Mutations of a nanobody against a DUF4214 domain-containing protein

The site on this bacterial DUF4214 domain-containing protein posed a problem of mixed chemistry. A loop rich in aspartate lay beside helices bearing arginines, a glutamate, a tryptophan and a methionine, so a binder had to accommodate both signs of charge and some nonpolar surface. All structures and outcomes described here were computed, and none was measured.

Target sequence: MKSALDEQIREFSPVDGSFLPLEGYFEEAFSSADPSEYYDAIFNLFERFPDDDGAGVFWSALHGMEAVGGYEEKLLAYFQRYPSEMTRTMLRRIRNSGVKQIGTTTIEGLL

Starting nanobody sequence: QVQLVESGGGLVQPGRSLRLSCAASGYTEVIELMAWYRQAPGKQRELVASIFLSGTTNYADSVKGRFTISRDNGKNTVYLQMNSLKPEDTAVYYCNVDGTNYWGQGTQVTVSS

The predicted pose of the binder on its target:
Amino acid sequence: MKSALDEQIREFSPVDGSFLPLEGYFEEAFSSADPSEYYDAIFNLFERFPDDDGAGVFWSALHGMEAVGGYEEKLLAYFQRYPSEMTRTMLRRIRNSGVKQIGTTTIEGLL
Amino acid sequence: QVQLVESGGGLVQPGRSLRLSCAASGYTEVIELMAWYRQAPGKQRELVASIFLSGTTNYADSVKGRFTISRDNGKNTVYLQMNSLKPEDTAVYYCNVDGTNYWGQGTQVTVSS
């Protein structure tokens, strides 16, 4: 069963261009017992706004996922389905850290 | 250690132009996203413009068509060309990189007749 918070992230649409409500949603998600339960909702959000960083707010989710870990296989799947600036950025950051592959997929070939 | 140094602000009349710059230092990694924010007295800091390493840009609706963000990756420097300035653009302007909580002192822009 998906939580109300998961649905709030999945259904989010900015009013007057404001992404600010996501800050509270992400704070709640990354303070939860298992933040990885929200990874699909967050990647879905990145797909819906593929040229955007959410007026900077999407970076809170990016940094949260990098701190928690366990996002790389989902990142790859979402990027290959529909690339976005945020997922491309996340892949470049993994590569820049010295990691060459996610599973059997070479990161450099995707970029 | 990370430092952000904003410059180029000033007092100008409405309709005039200013160009802001911000140098980022202390970074050993590639900077993916560079951005300009602004904060007027008593208000929250808001995004003005951002630019990805790819060159993709985003602008606040209030500045579209008047402001242009650009970056020089060799210098880790971001610029904001501000044309047709309005009194509503009066604020302290801050740059930011990669959505971090590191902020410089900012540069004051005042648009007043």

Residues are numbered sequentially along each chain, without an antibody numbering scheme. In the starting model, the nanobody's CDR2 lay against target Asp51 to Asp53, Glu85 and Met86, while CDR1 and CDR3 reached target Trp59 and the helix bearing Arg92 and Arg93. Each variant was built on the running best and compared with it.

The first variant had aspartate in place of Thr28, a CDR1 residue with no lasting contact to the target. It ranked better and became the running best. The aspartate made no lasting contact either, although binder Ser50 gained a hydrogen bond to target Asp53. Any benefit was presumably indirect, perhaps through loop shape or long-range attraction to the target's arginines.

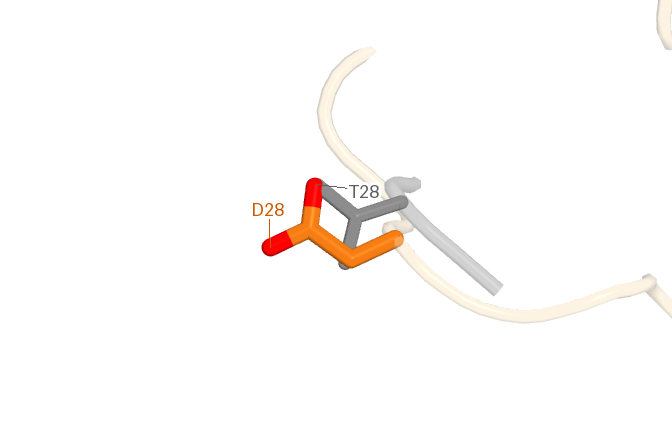
Aspartate in place of Thr28, with the old side chain gray and the new one orange; target residues, blue in the close-ups, are too distant to appear here. Dashes in these pictures mark polar contacts in a single prediction; the description keeps to bonds found in a majority of the models.

Histidine was next put in place of Thr56 in CDR2, which lay against target Asp51 and Glu85 and hydrogen-bonded to the latter. The mutation was predicted to weaken binding and was not kept. Histidine made the same contacts, hydrogen bond included, so they did not explain the result.

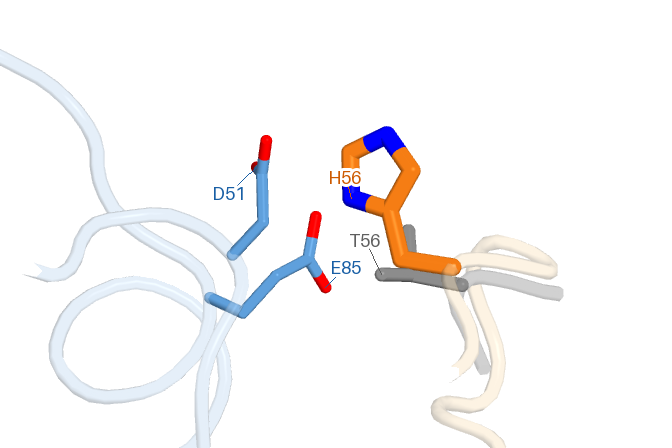
Histidine in place of Thr56, beside target Asp51 and Glu85.

Leu53 of the binder's CDR2 rested against target Arg92. A variant with valine in its place ranked worse, and leucine stayed. Valine only grazed the arginine, suggesting that a side chain shorter by one carbon could not reach far enough to pack well.

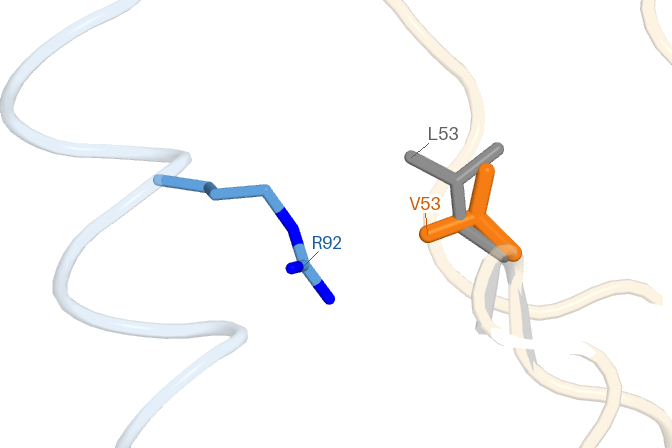
Valine in place of Leu53, with target Arg92.

Three mutations then came together: leucine in place of Tyr27, arginine in place of Phe52 and glutamate in place of Asp98. Tyr27 in CDR1 only brushed target Arg93, whereas Phe52 in CDR2 was nestled among target Asp52, Asp53, Glu85 and Met86. Asp98 in CDR3 lay against target Trp59, formed a salt bridge with Arg93 and made a backbone hydrogen bond to His63. The calculation strongly disfavored this variant, which was dropped. No reliable binding pose emerged. Arginine might seem suited to the acidic surroundings of Phe52, but it may have been a poor substitute for a flat ring, though the three effects could not be separated.

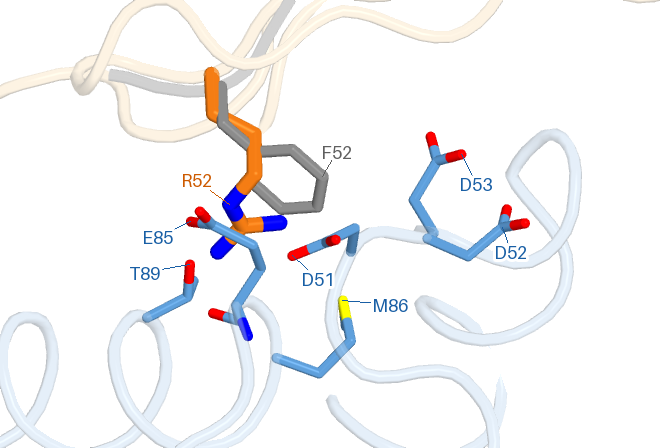
Arginine in place of Phe52, with the variant laid onto the earlier design's pose near target Asp51 to Asp53, Glu85, Met86 and Thr89.

Another variant carried glycine in place of Glu32, a CDR1 residue that packed against target Thr89, Arg92 and Arg93 and formed a salt bridge with Arg92. This was predicted to impair binding severely, so glutamate was retained. Glycine made no stable contact, and the bond from binder Ser50 to target Asp53 also disappeared. Removing the side chain probably cost both charge pairing and packing along the basic helix, and may have loosened the loop.

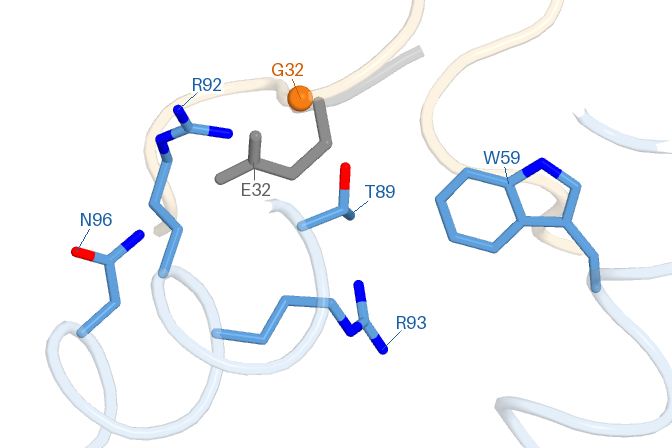
Glycine in place of Glu32, facing target Trp59, Thr89, Arg92, Arg93 and Asn96.

Glutamate was then tried in place of Leu53, the binder residue resting on target Arg92. The variant ranked worse and was set aside. Glutamate formed a salt bridge with Arg92, but the packing was lost, as was the hydrogen bond from binder Ser50 to target Asp53. An exposed ion pair competes with water, and in this setting it apparently did not repay those losses.

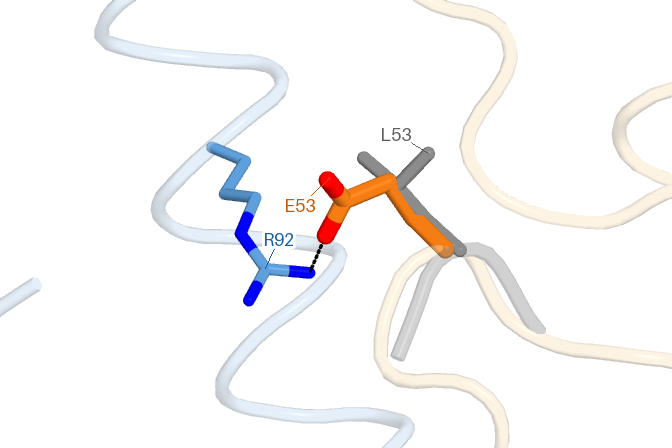
Glutamate in place of Leu53, with target Arg92.

Leucine in place of Phe52 altered only the binder side chain lying among target Asp52, Asp53, Glu85 and Met86. Predicted binding weakened sharply, and the mutation was discarded. The variant could not be placed on the target with confidence. Because leucine is also nonpolar, the likely requirement was the size and flat shape of the ring, beyond hydrophobicity alone.

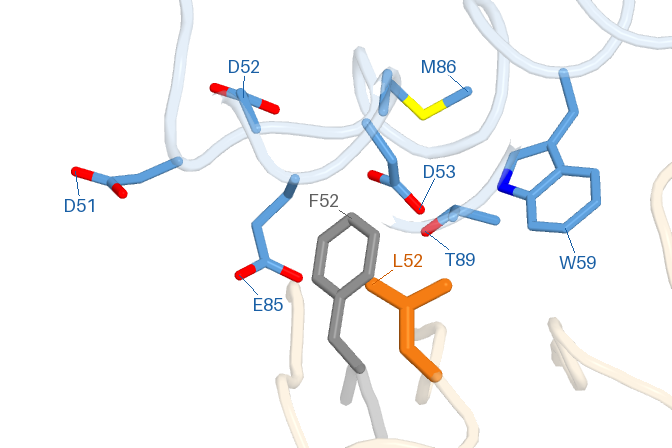
Leucine in place of Phe52, among target Asp51 to Asp53, Trp59, Glu85, Met86 and Thr89.

The next variant combined leucine in place of Phe52 with valine in place of Leu33 and threonine in place of Asn58. Leu33 in CDR1 packed against target Asp53 and Trp59, and Asn58 in CDR2 touched target Asp52 and hydrogen-bonded to the backbone of Asp51. The combination ranked far worse and was not adopted. Again there was no dependable pose. Leucine at position 52 had done as much alone, so little could be learned about the other two mutations except that they did not rescue it.

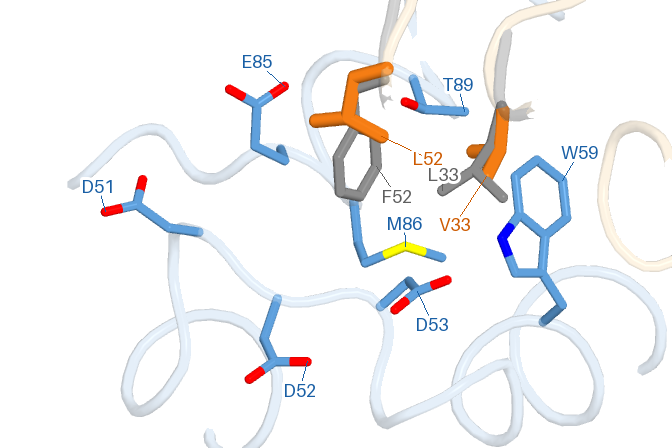
Leucine in place of Phe52 and valine in place of Leu33, laid onto the earlier design's pose near target Asp51 to Asp53, Trp59, Glu85 and Met86.

Consecutive CDR2 residues were then mutated, with isoleucine in place of Phe52, aspartate in place of Leu53 and threonine in place of Ser54. The original residues supplied, respectively, packing between the acidic loop and target Met86, packing on target Arg92 and a hydrogen bond to target Glu85. Binding was predicted to be greatly impaired, and the running best stood. The model settled on no convincing pose, consistent with a need for the ring at position 52, although the neighboring mutations may have contributed.

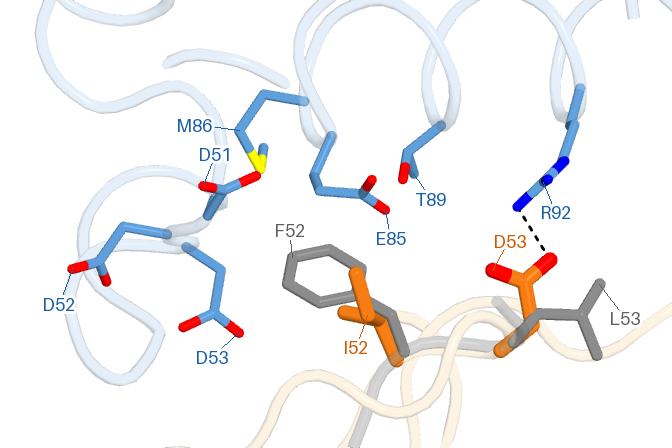
Isoleucine in place of Phe52 and aspartate in place of Leu53, near target Asp51 to Asp53, Glu85, Met86 and Arg92.

A further variant had alanine in place of Phe52, glutamate in place of Thr56 and threonine in place of Asn58. Between them, the old residues contacted target Asp51 to Asp53, Glu85 and Met86. It was heavily disfavored by the calculation and went no further. Its position on the target was uncertain. Alanine would leave the ring's space largely empty, and glutamate would bring negative charge close to target Asp51 and Glu85, but neither effect was isolated.

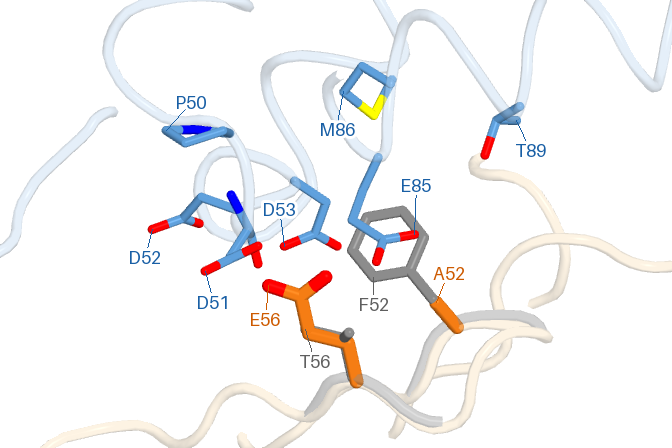
Alanine in place of Phe52 and glutamate in place of Thr56, laid onto the earlier design's pose near target Pro50, Asp51 to Asp53, Glu85 and Met86.

Serine in place of Glu29, arginine in place of Leu33 and glutamate in place of Leu53 were introduced together. Glu29 in CDR1 had a salt bridge to target Arg93, Leu33 lay against target Asp53 and Trp59, and Leu53 against target Arg92. This variant was predicted to improve binding, and all three mutations were carried forward. Binder Ser29 made no persistent contact, while Arg33 paired with target Asp53 and still packed on Trp59. Binder Glu53 now bridged target Arg88 as well as Arg92, and also packed on the latter. Framework Tyr37 picked up a hydrogen bond to the backbone of target Ala55, and binder Ser50 lost its bond to target Asp53. Better charge matching was a plausible reason, but no single mutation could be credited. Glutamate at position 53 had ranked worse alone, so it either depended on its companions or was outweighed by them.

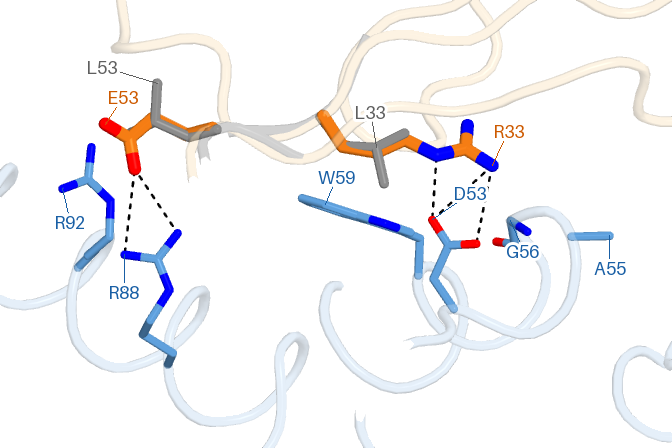
Arginine in place of Leu33 and glutamate in place of Leu53, with target Asp53, Ala55, Gly56, Trp59, Arg88 and Arg92.

In CDR3, tryptophan was put in place of Asp98, which contacted target Trp59, His63 and Arg93. The calculation disfavored it, and aspartate remained. The new ring packed on Trp59 but kept neither the salt bridge to Arg93 nor the backbone bond to His63. Binder Glu32 also switched its salt bridge from target Arg92 to Arg93, and binder Ser29 came against target Asn96. Aromatic packing apparently could not make up for the lost polar interactions.

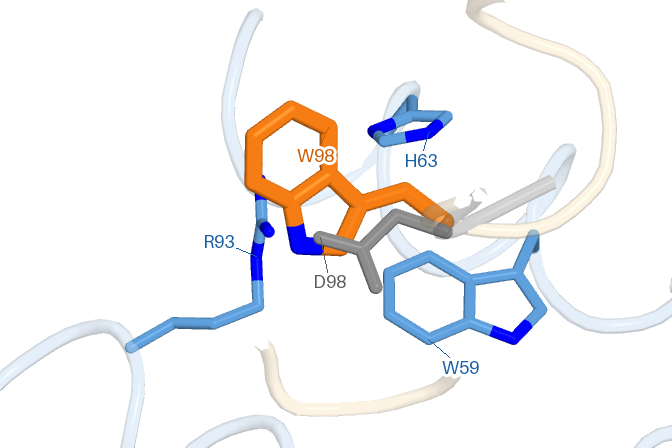
Tryptophan in place of Asp98, with target Trp59, His63 and Arg93.

Tyrosine in place of Arg33 replaced the binder residue that paired with target Asp53 and lay on Trp59. The variant was predicted to strengthen binding and became the running best. Tyrosine packed against both residues and hydrogen-bonded to Asp53. Binder Ser50 regained its bond to that aspartate, binder Asn58 packed against it, and the backbone of binder Gly99 bonded to target His63. Lost were the bond from binder Tyr37 to target Ala55 and the packing of binder Glu32 on target Arg93. A rigid ring tipped with a hydroxyl probably served the neighboring tryptophan and carboxylate better than a flexible, charged chain.

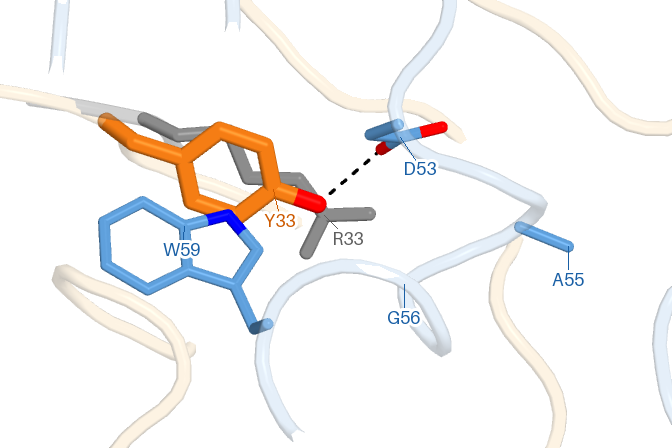
Tyrosine in place of Arg33, with target Asp53, Ala55, Gly56 and Trp59.

Lysine was then placed in the position of binder Thr56, which still touched target Asp51 and hydrogen-bonded to Glu85. The variant ranked about the same, and threonine was kept. Lysine packed against both acidic residues without a hydrogen bond or salt bridge. Either the threonine's bond contributed little or general electrostatic attraction offset its loss.

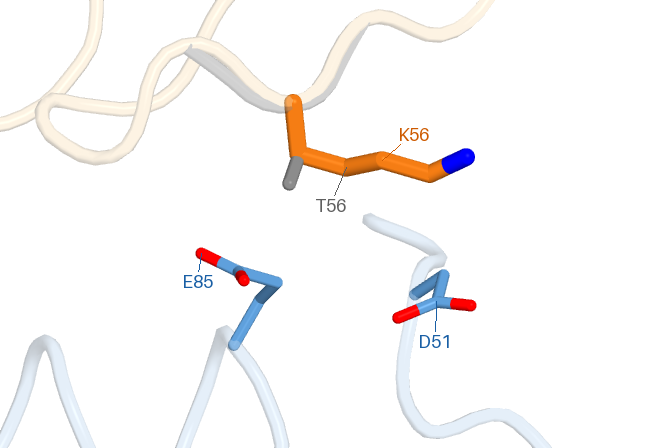
Lysine in place of Thr56, beside target Asp51 and Glu85.

Isoleucine in place of Tyr33 changed the binder side chain spanning target Asp53 and Trp59. It ranked far worse, leaving tyrosine in the running best. Isoleucine touched only Trp59. Binder Asn58 shifted from target Asp53 to Asp52, and binder Glu32 again packed on target Arg93. Leucine, arginine and tyrosine had all reached Asp53 from this position, so losing that contact was a likely cause.

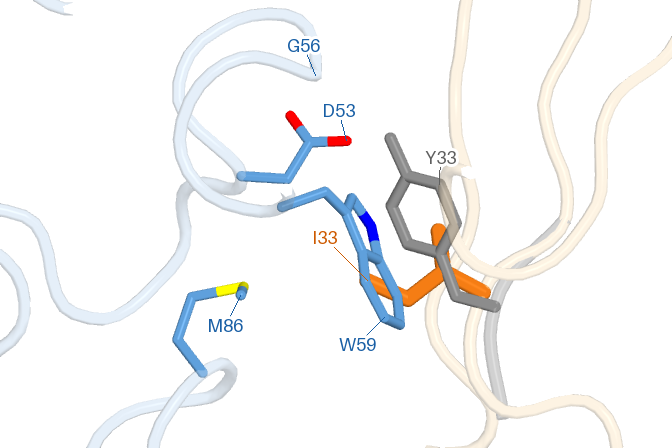
Isoleucine in place of Tyr33, with target Asp53, Gly56, Trp59 and Met86.

Glycine in place of Ser54 removed the CDR2 hydroxyl of a residue that hydrogen-bonded to target Glu85. Predicted binding was essentially unchanged, and serine was retained. Glycine had no enduring contact, which suggested that the bond was dispensable, perhaps because binder Thr56 could satisfy the same carboxylate.

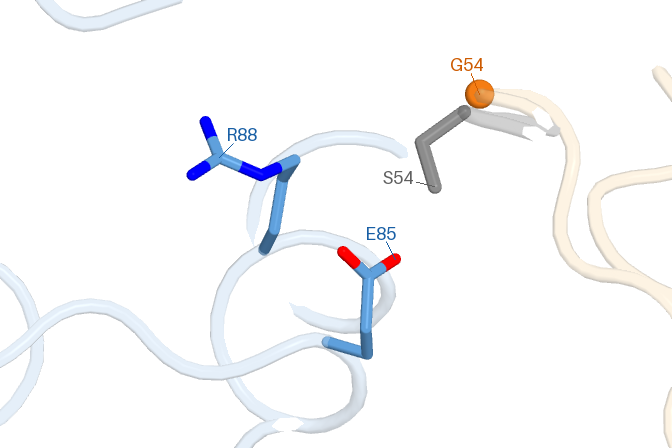
Glycine in place of Ser54, near target Glu85 and Arg88.

The best design overall carried aspartate in place of Thr28, serine in place of Glu29, tyrosine in place of Leu33 and glutamate in place of Leu53. It ranked far better than the starting nanobody, and its interface was predicted with confidence.

Final nanobody sequence: QVQLVESGGGLVQPGRSLRLSCAASGYDSVIEYMAWYRQAPGKQRELVASIFESGTTNYADSVKGRFTISRDNGKNTVYLQMNSLKPEDTAVYYCNVDGTNYWGQGTQVTVSS

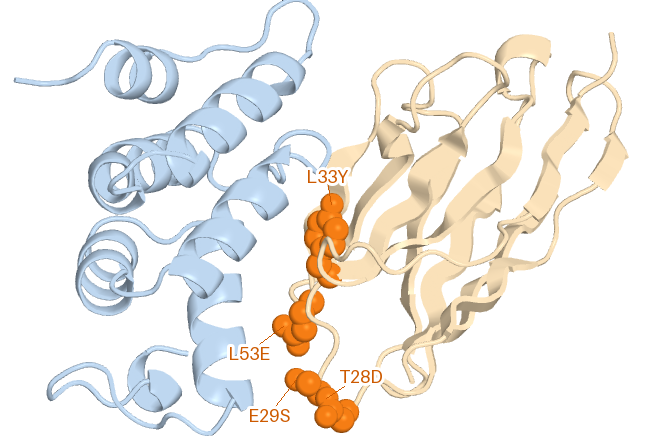
The whole final complex, with the target pale blue, the binder pale orange and side chains that differ from the start as orange spheres.

Against this target, the predictions favored two aromatic residues in the binder: Phe52 between the acidic loop and target Met86, and Tyr33 lying on target Trp59 while hydrogen-bonding to Asp53. Toward the basic helix they favored carboxylates, with binder Glu32 pairing with target Arg92 and binder Asp98 with Arg93. Binder Glu53, reaching target Arg88 and Arg92, was favored only in combination, and Asp28 was preferred without any direct contact. Binder positions 54 and 56 were more permissive, accepting glycine and lysine respectively, although histidine at 56 was disfavored. The predictions argued against giving up the ring at binder position 52, removing the side chain at 32, or using isoleucine at 33, valine at 53 or tryptophan at 98.